The target is an anti-anti-sigma factor from Streptomyces.

Target sequence: MGVEAEVTVTTVDEVRIVQAVGEFDPDGDESLAEGLVPRAGGGPRGTVLDVAKVTFADSSFLHTLLAAKAEHERAGVPLVLAQVPPVVQRLLALTDVTGAFDLTSDVPAAVALVRARHDEAGRR

Starting nanobody, numbered sequentially along the chain: QLQLVESGGGLVQAGGSMRLSCAASGTVDLPLVGWHRQAPGKQRELVAKIVLGFPFYDDSVKGRFTISRDNTKNTVYLQMNSLKVEDTAVYYCAAKLDVGIDETYWGQGTQVTVSS

All structures and binding effects described here are computed predictions, not measurements.

## Trial 1: Phe54Glu

Phe54Glu replaces a ring in the binder's CDR2 that rests against target helix residues His63, Leu66, Ala67 and Ala70. For this change, predicted binding is much lower than for the starting design, which remains the running best. The variant cannot be placed reliably on the target, probably because a carboxylate is costly to bury against this largely nonpolar patch.

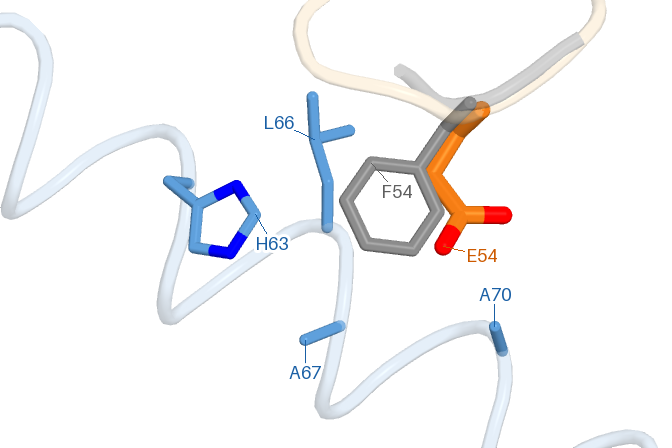
Phe54Glu beside target His63, Leu66, Ala67 and Ala70, with the old side chain gray, the new one orange and target residues blue. In every panel, a dashed line is a polar contact in that particular model; a bond that most other predictions lack is treated as absent in the text.

## Trial 2: Phe54His

Phe54His substitutes an imidazole for the phenyl ring covering the same patch. As far as predicted binding goes, the change is detrimental. No dependable binding geometry emerges. The loss is smaller than with glutamate, suggesting that a polar ring partly substitutes for phenylalanine.

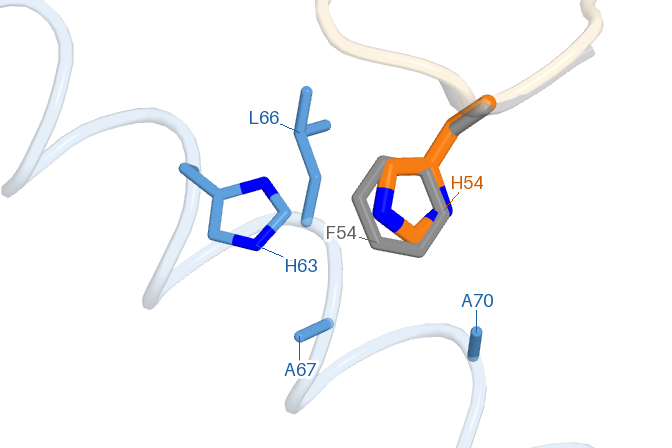
Phe54His beside target His63, Leu66, Ala67 and Ala70.

## Trial 3: Leu32His

Leu32His alters a CDR1 residue that lies against target Thr95. The predicted effect is strongly unfavorable for binding. The binder's placement becomes uncertain, perhaps because a flat, polar ring cannot reproduce leucine's aliphatic fit.

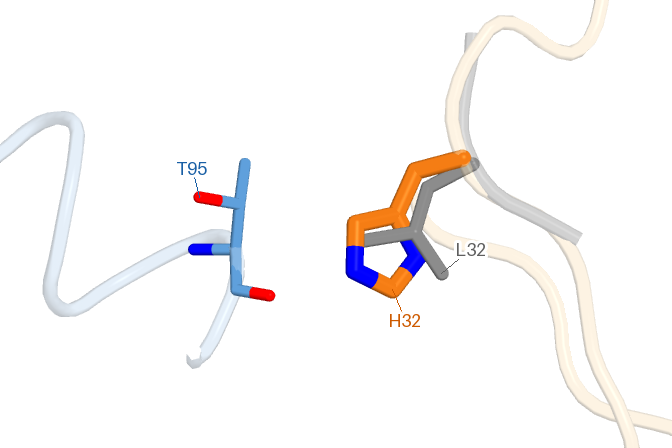
Leu32His near target Thr95, with the variant superimposed on the earlier design's pose.

## Trial 4: Leu32Phe, Phe54Leu, Phe56Glu

Leu32Phe and Phe54Leu alter the contacts with target Thr95 and the His63 helix, while Phe56Glu replaces a CDR2 ring touching target Leu66, Val97 and Ala100. Predicted binding after these changes deteriorates sharply. No reliable complex is obtained. Charge facing nonpolar residues is a plausible cause, but the three effects cannot be separated.

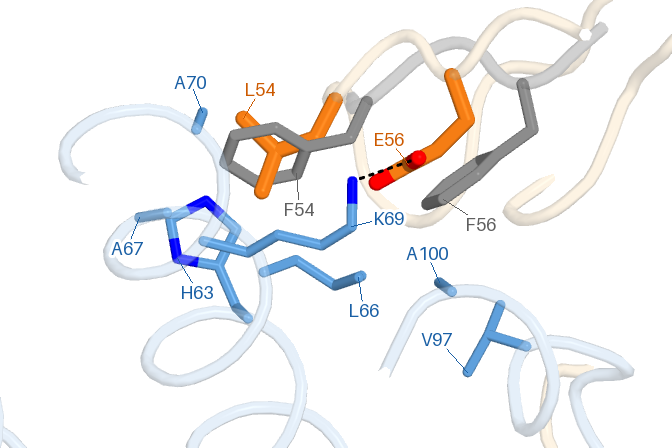
Phe54Leu and Phe56Glu with target His63, Leu66, Ala67, Ala70, Val97 and Ala100.

## Trial 5: Leu32Asn, Asp102Leu

Leu32Asn makes the partner of target Thr95 polar, and Asp102Leu makes a CDR3 partner of target Leu94 nonpolar. For this variant, predicted affinity declines steeply. Its contacts cannot be assigned. Lost hydrophobic surface at binder position 32 would agree with trial 3, although Asp102Leu may contribute.

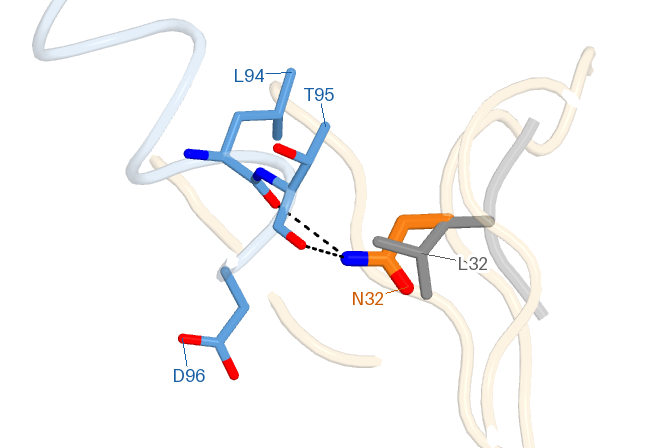
Leu32Asn near target Leu94, Thr95 and Asp96.

## Trial 6: Leu32Tyr, Lys49Tyr, Phe54Ile

Leu32Tyr and Phe54Ile, at the contacts with target Thr95 and the His63 helix, accompany Lys49Tyr in CDR2. That lysine hydrogen-bonds to the backbone of target Thr95 and Asp96 and forms a salt bridge with the latter. The combination appears to impair modelled binding severely. The docking is uncertain. Tyrosine cannot supply the salt bridge, which may be one of several losses.

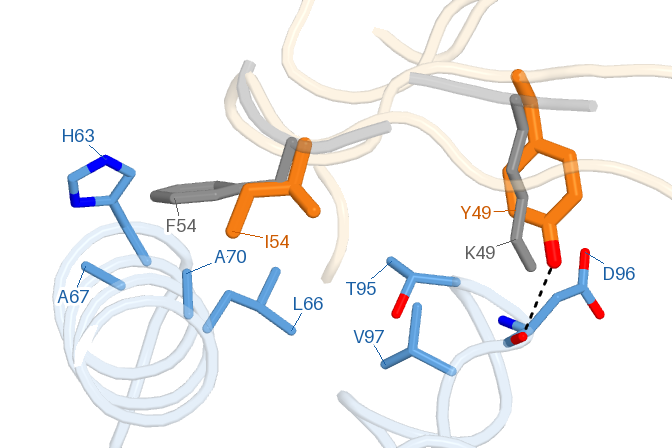
Phe54Ile and Lys49Tyr with target His63, Leu66, Thr95 and Asp96.

## Trial 7: Val99Ile

Val99Ile adds a carbon to a CDR3 side chain touching target Ser59 and Thr95. For this change, predicted binding is about steady, and it is not retained. Isoleucine keeps both contacts and also reaches target Leu62, apparently adding too little buried surface to matter.

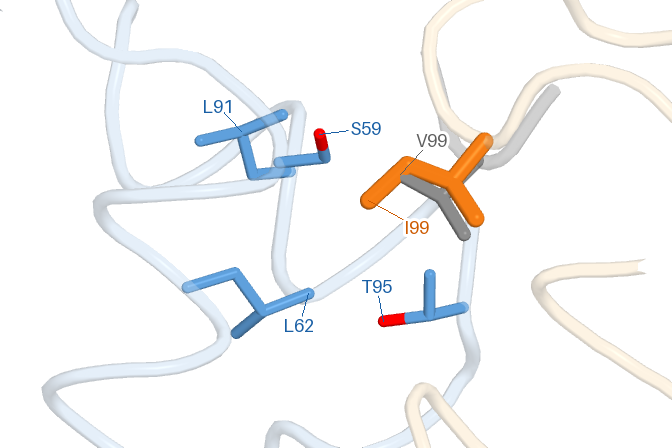
Val99Ile among target Ser59, Leu62, Leu91 and Thr95.

## Trial 8: Asp102Glu

Asp102Glu lengthens the acidic side chain lying against target Leu94. As far as predicted binding goes, the change is essentially neutral, and the running best stands. Glutamate keeps the contact, and binder Lys96 gains a hydrogen bond to the backbone of target Leu94. Either acid seems to fit.

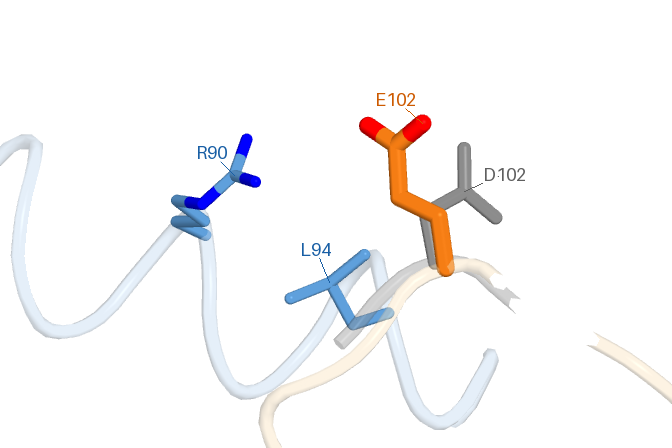
Asp102Glu near target Arg90 and Leu94.

## Trial 9: Gly100Asp

Gly100Asp adds a side chain where CDR3 only grazes target Arg90, Leu91 and Leu94. The predicted effect is favorable for binding, and the variant becomes the running best. The backbone of binder Asp100 hydrogen-bonds to target Arg90. Replacing flexible glycine may steady the loop, and negative charge may suit the nearby arginine.

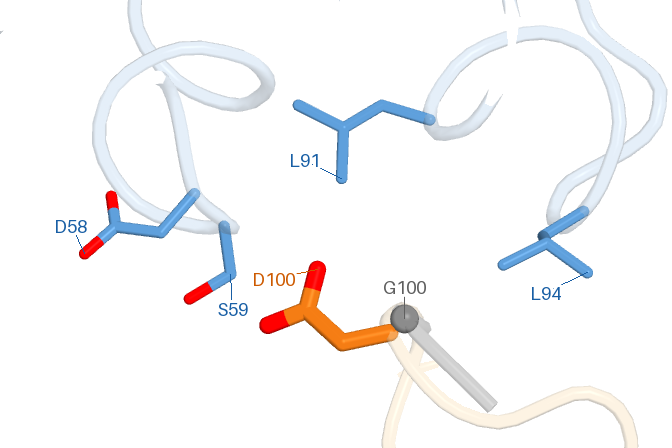
Gly100Asp with target Asp58, Ser59, Leu91 and Leu94.

## Trial 10: Val51Tyr, Asp100Lys, Ile101Leu

Val51Tyr enlarges a CDR2 residue nestled among target Leu66, Thr95 and Val97. Asp100Lys reverses the charge beside target Arg90, and Ile101Leu alters a marginal contact with target Leu94. Predicted binding after these changes deteriorates greatly. No trustworthy pose results. Crowding by tyrosine and repulsion between lysine and arginine are both plausible.

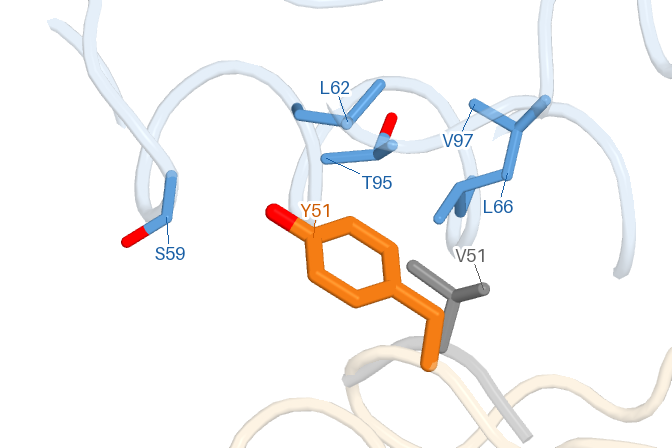
Val51Tyr among target Ser59, Leu62, Leu66, Thr95 and Val97.

## Trial 11: Phe54Ile, Asp102Glu

Phe54Ile removes the ring covering target His63, Leu66, Ala67 and Ala70, while Asp102Glu extends the partner of target Leu94. For this variant, predicted affinity declines. The binder sits differently: Ile54 touches target His63, Thr64 and Ala67, and Glu102 has no persistent partner. Because Asp102Glu alone is neutral in trial 8, loss of the ring is the likelier cause.

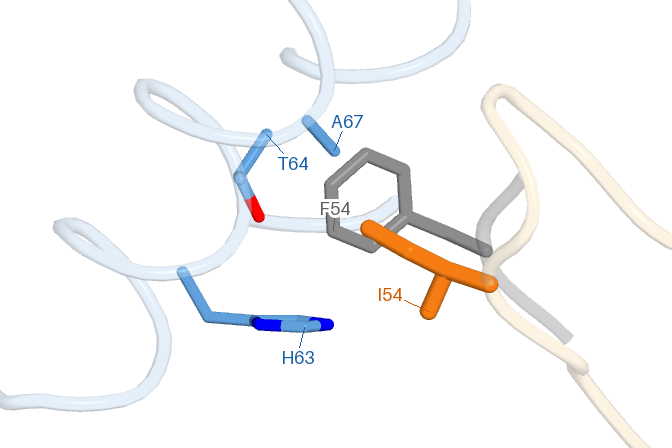
Phe54Ile near target His63, Thr64 and Ala67, with the old binder superimposed on the new pose.

## Trial 12: Leu52Met, Val99Tyr, Asp100Gly

Leu52Met alters a CDR2 contact with target Leu62, His63 and Leu66. Val99Tyr enlarges the partner of target Ser59 and Thr95, and Asp100Gly restores glycine beside target Arg90. Together they appear to impair computed binding severely. The interface cannot be modelled with confidence. The reversion presumably forfeits the gain of trial 9, and tyrosine may be too bulky.

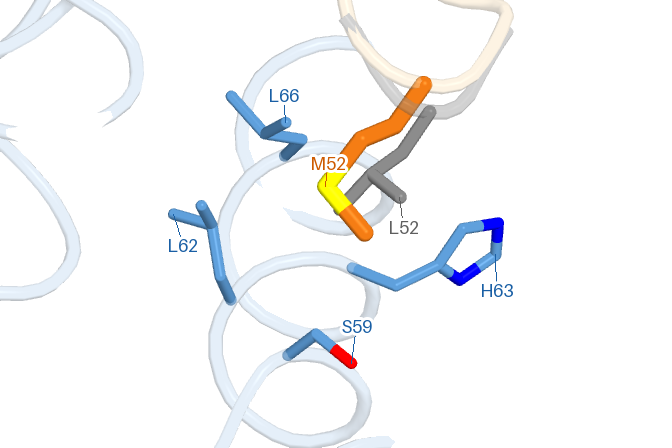
Leu52Met beside target Ser59, Leu62, His63 and Leu66.

## Trial 13: Val99Leu

Val99Leu moves the branch point of the side chain touching target Ser59 and Thr95. For this change, predicted binding is lower. Leucine retains only the Thr95 contact. Since isoleucine is tolerated, the site may prefer branching next to the backbone, at the beta carbon.

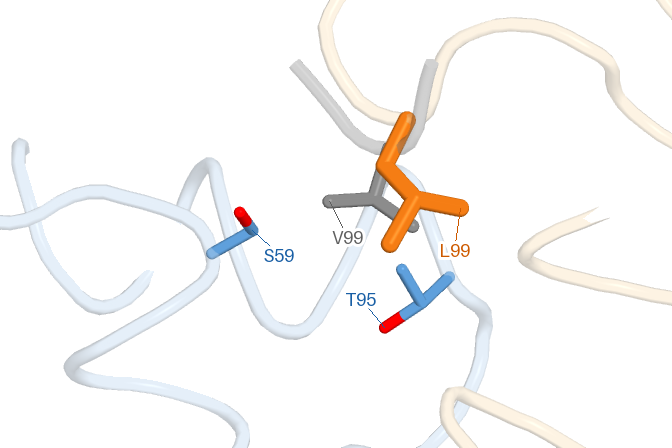
Val99Leu with target Ser59 and Thr95.

## Trial 14: Lys96Tyr

Lys96Tyr replaces a CDR3 residue that only brushes target Leu94. As far as predicted binding goes, the change is highly detrimental. The binder has no well-defined placement, which so slight a contact does not explain. A rigid ring might disturb the shape of CDR3.

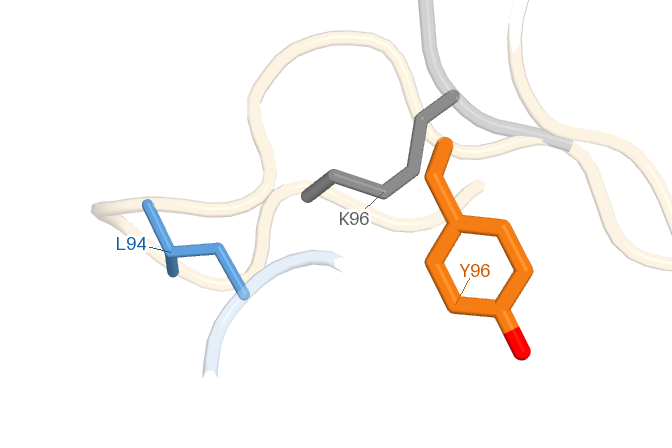
Lys96Tyr near target Leu94, with the variant superimposed on the earlier design's pose.

## Trial 15: Lys96Met, Val99Ile

Lys96Met removes a charge at the edge of target Leu94, and Val99Ile enlarges the partner of target Ser59 and Thr95. The predicted effect is favorable for binding, and both changes join Asp100 in the running best. Both positions keep the same partners, so their contacts do not explain the gain. The neutral result of trial 7 hints at a role for methionine, although that trial lacks Asp100.

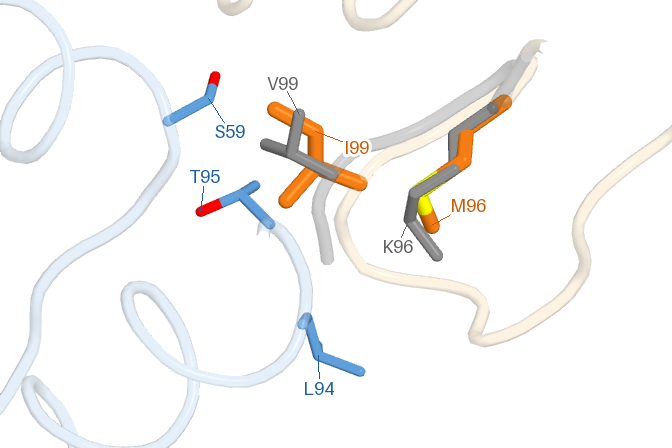
Val99Ile and Lys96Met with target Ser59, Leu94 and Thr95.

## Trial 16: Val51His, Leu52Val, Asp102Leu

Val51His introduces a polar ring where valine meets target Leu66, Thr95 and Val97. Leu52Val shortens the partner of target Ser59, Leu62, His63 and Leu66, and Asp102Leu removes the acid beside target Leu94. Predicted binding after these changes deteriorates sharply. No credible arrangement is found, possibly because hydrophobic packing by CDR2 is disrupted.

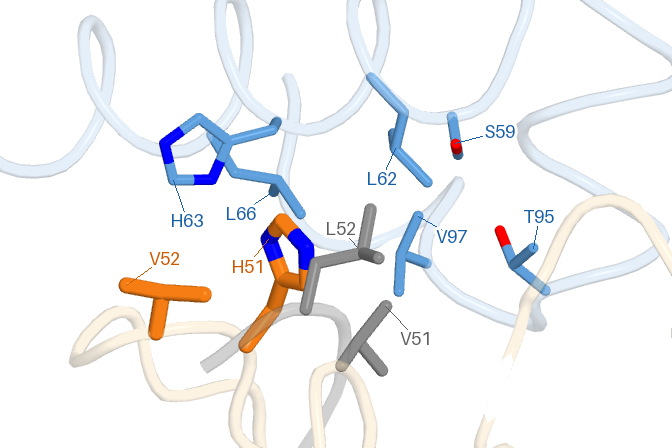
Val51His and Leu52Val with target Ser59, Leu62, His63, Leu66, Thr95 and Val97.

## Trial 17: Met96Asp, Asp102Gly

Met96Asp and Asp102Gly alter two CDR3 neighbors of target Leu94, the first peripheral and the second in direct contact. For this variant, predicted affinity declines. Binder Asp96 makes no lasting contact, and Gly102 only skims the leucine. Poorer coverage of that side chain, or a looser loop, may be responsible.

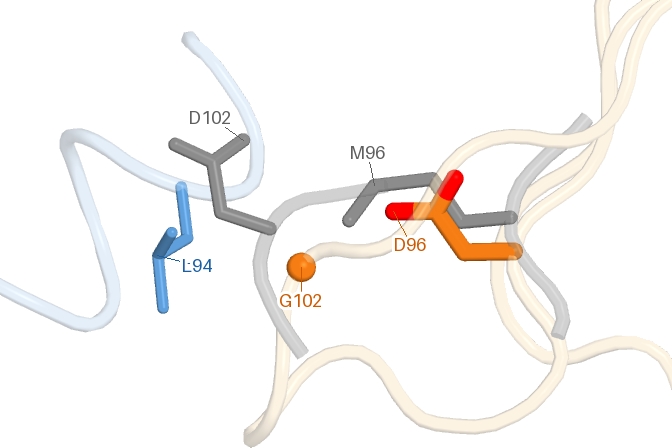
Asp102Gly and Met96Asp near target Leu94.

## Trial 18: Leu52Thr, Phe54Met, Met96Asn

Leu52Thr and Phe54Met alter residues lining the target surface from Ser59 to Ala70, while Met96Asn alters a faint contact with target Leu94. The set appears to impair predicted binding greatly. The pose is unresolved. Reduced nonpolar contact along the helix is a likely reason, though no change is isolated.

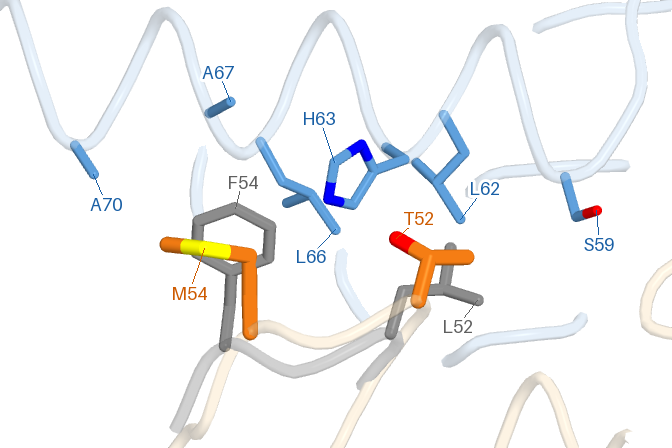
Leu52Thr and Phe54Met with target Ser59, Leu62, His63, Leu66, Ala67 and Ala70.

## Trial 19: Pro55Leu, Asp100Ser, Glu103Lys

Pro55Leu in CDR2 and Glu103Lys in CDR3 alter residues without stable target contacts. Asp100Ser replaces a residue that, in the running best, makes a backbone hydrogen bond and a salt bridge with target Arg90. For this combination, predicted binding is higher, and all three changes are retained. Ser100 keeps the hydrogen bond without the salt bridge, Leu55 and Lys103 gain no consistent partners, and binder Leu52 loses contact with target Leu66. These contacts do not account for the gain, which may reflect loop conformation or overall charge.

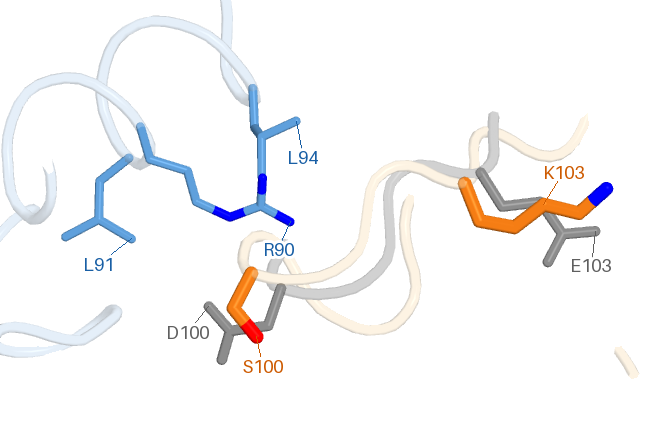
Asp100Ser and Glu103Lys with target Arg90, Leu91 and Leu94.

## Resulting design

The trial 19 variant is the best overall, with predicted binding far better than at the start. Relative to the starting nanobody, it carries Pro55Leu, Lys96Met, Val99Ile, Gly100Ser and Glu103Lys.

Final sequence: QLQLVESGGGLVQAGGSMRLSCAASGTVDLPLVGWHRQAPGKQRELVAKIVLGFLFYDDSVKGRFTISRDNTKNTVYLQMNSLKVEDTAVYYCAAMLDISIDKTYWGQGTQVTVSS

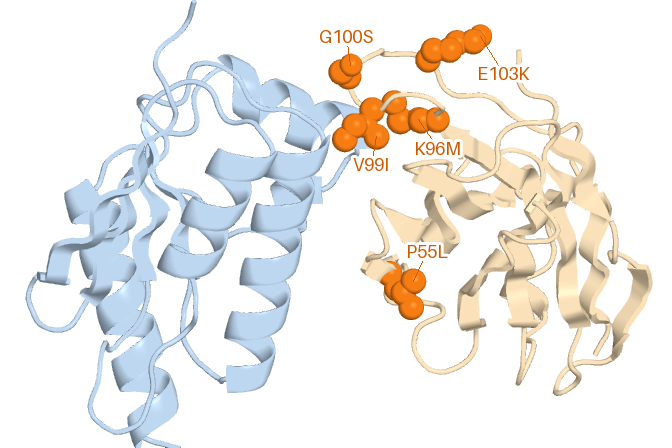
The final complex, with the target pale blue, the binder pale orange and side chains that differ from the start as orange spheres.

The predictions favor a binder that preserves its hydrophobic CDR1 and CDR2 contacts: a phenyl ring at 54 over target His63, Leu66, Ala67 and Ala70, and leucine at 32 against target Thr95. Binder Leu52 against the same helix, Val51 and Phe56 against target Val97, and Lys49 paired with target Asp96 complete this surface, although these four are varied only in combinations.

In CDR3, the predictions favor a beta-branched aliphatic residue at 99, aspartate or serine at 100 with a backbone hydrogen bond to target Arg90, and a flexible chain such as methionine at 96, with an acid retained at 102 beside target Leu94. They disfavor polar replacements at binder positions 32 and 54, leucine at 99, tyrosine at 96, and combinations that enlarge Val51 or shorten Leu52.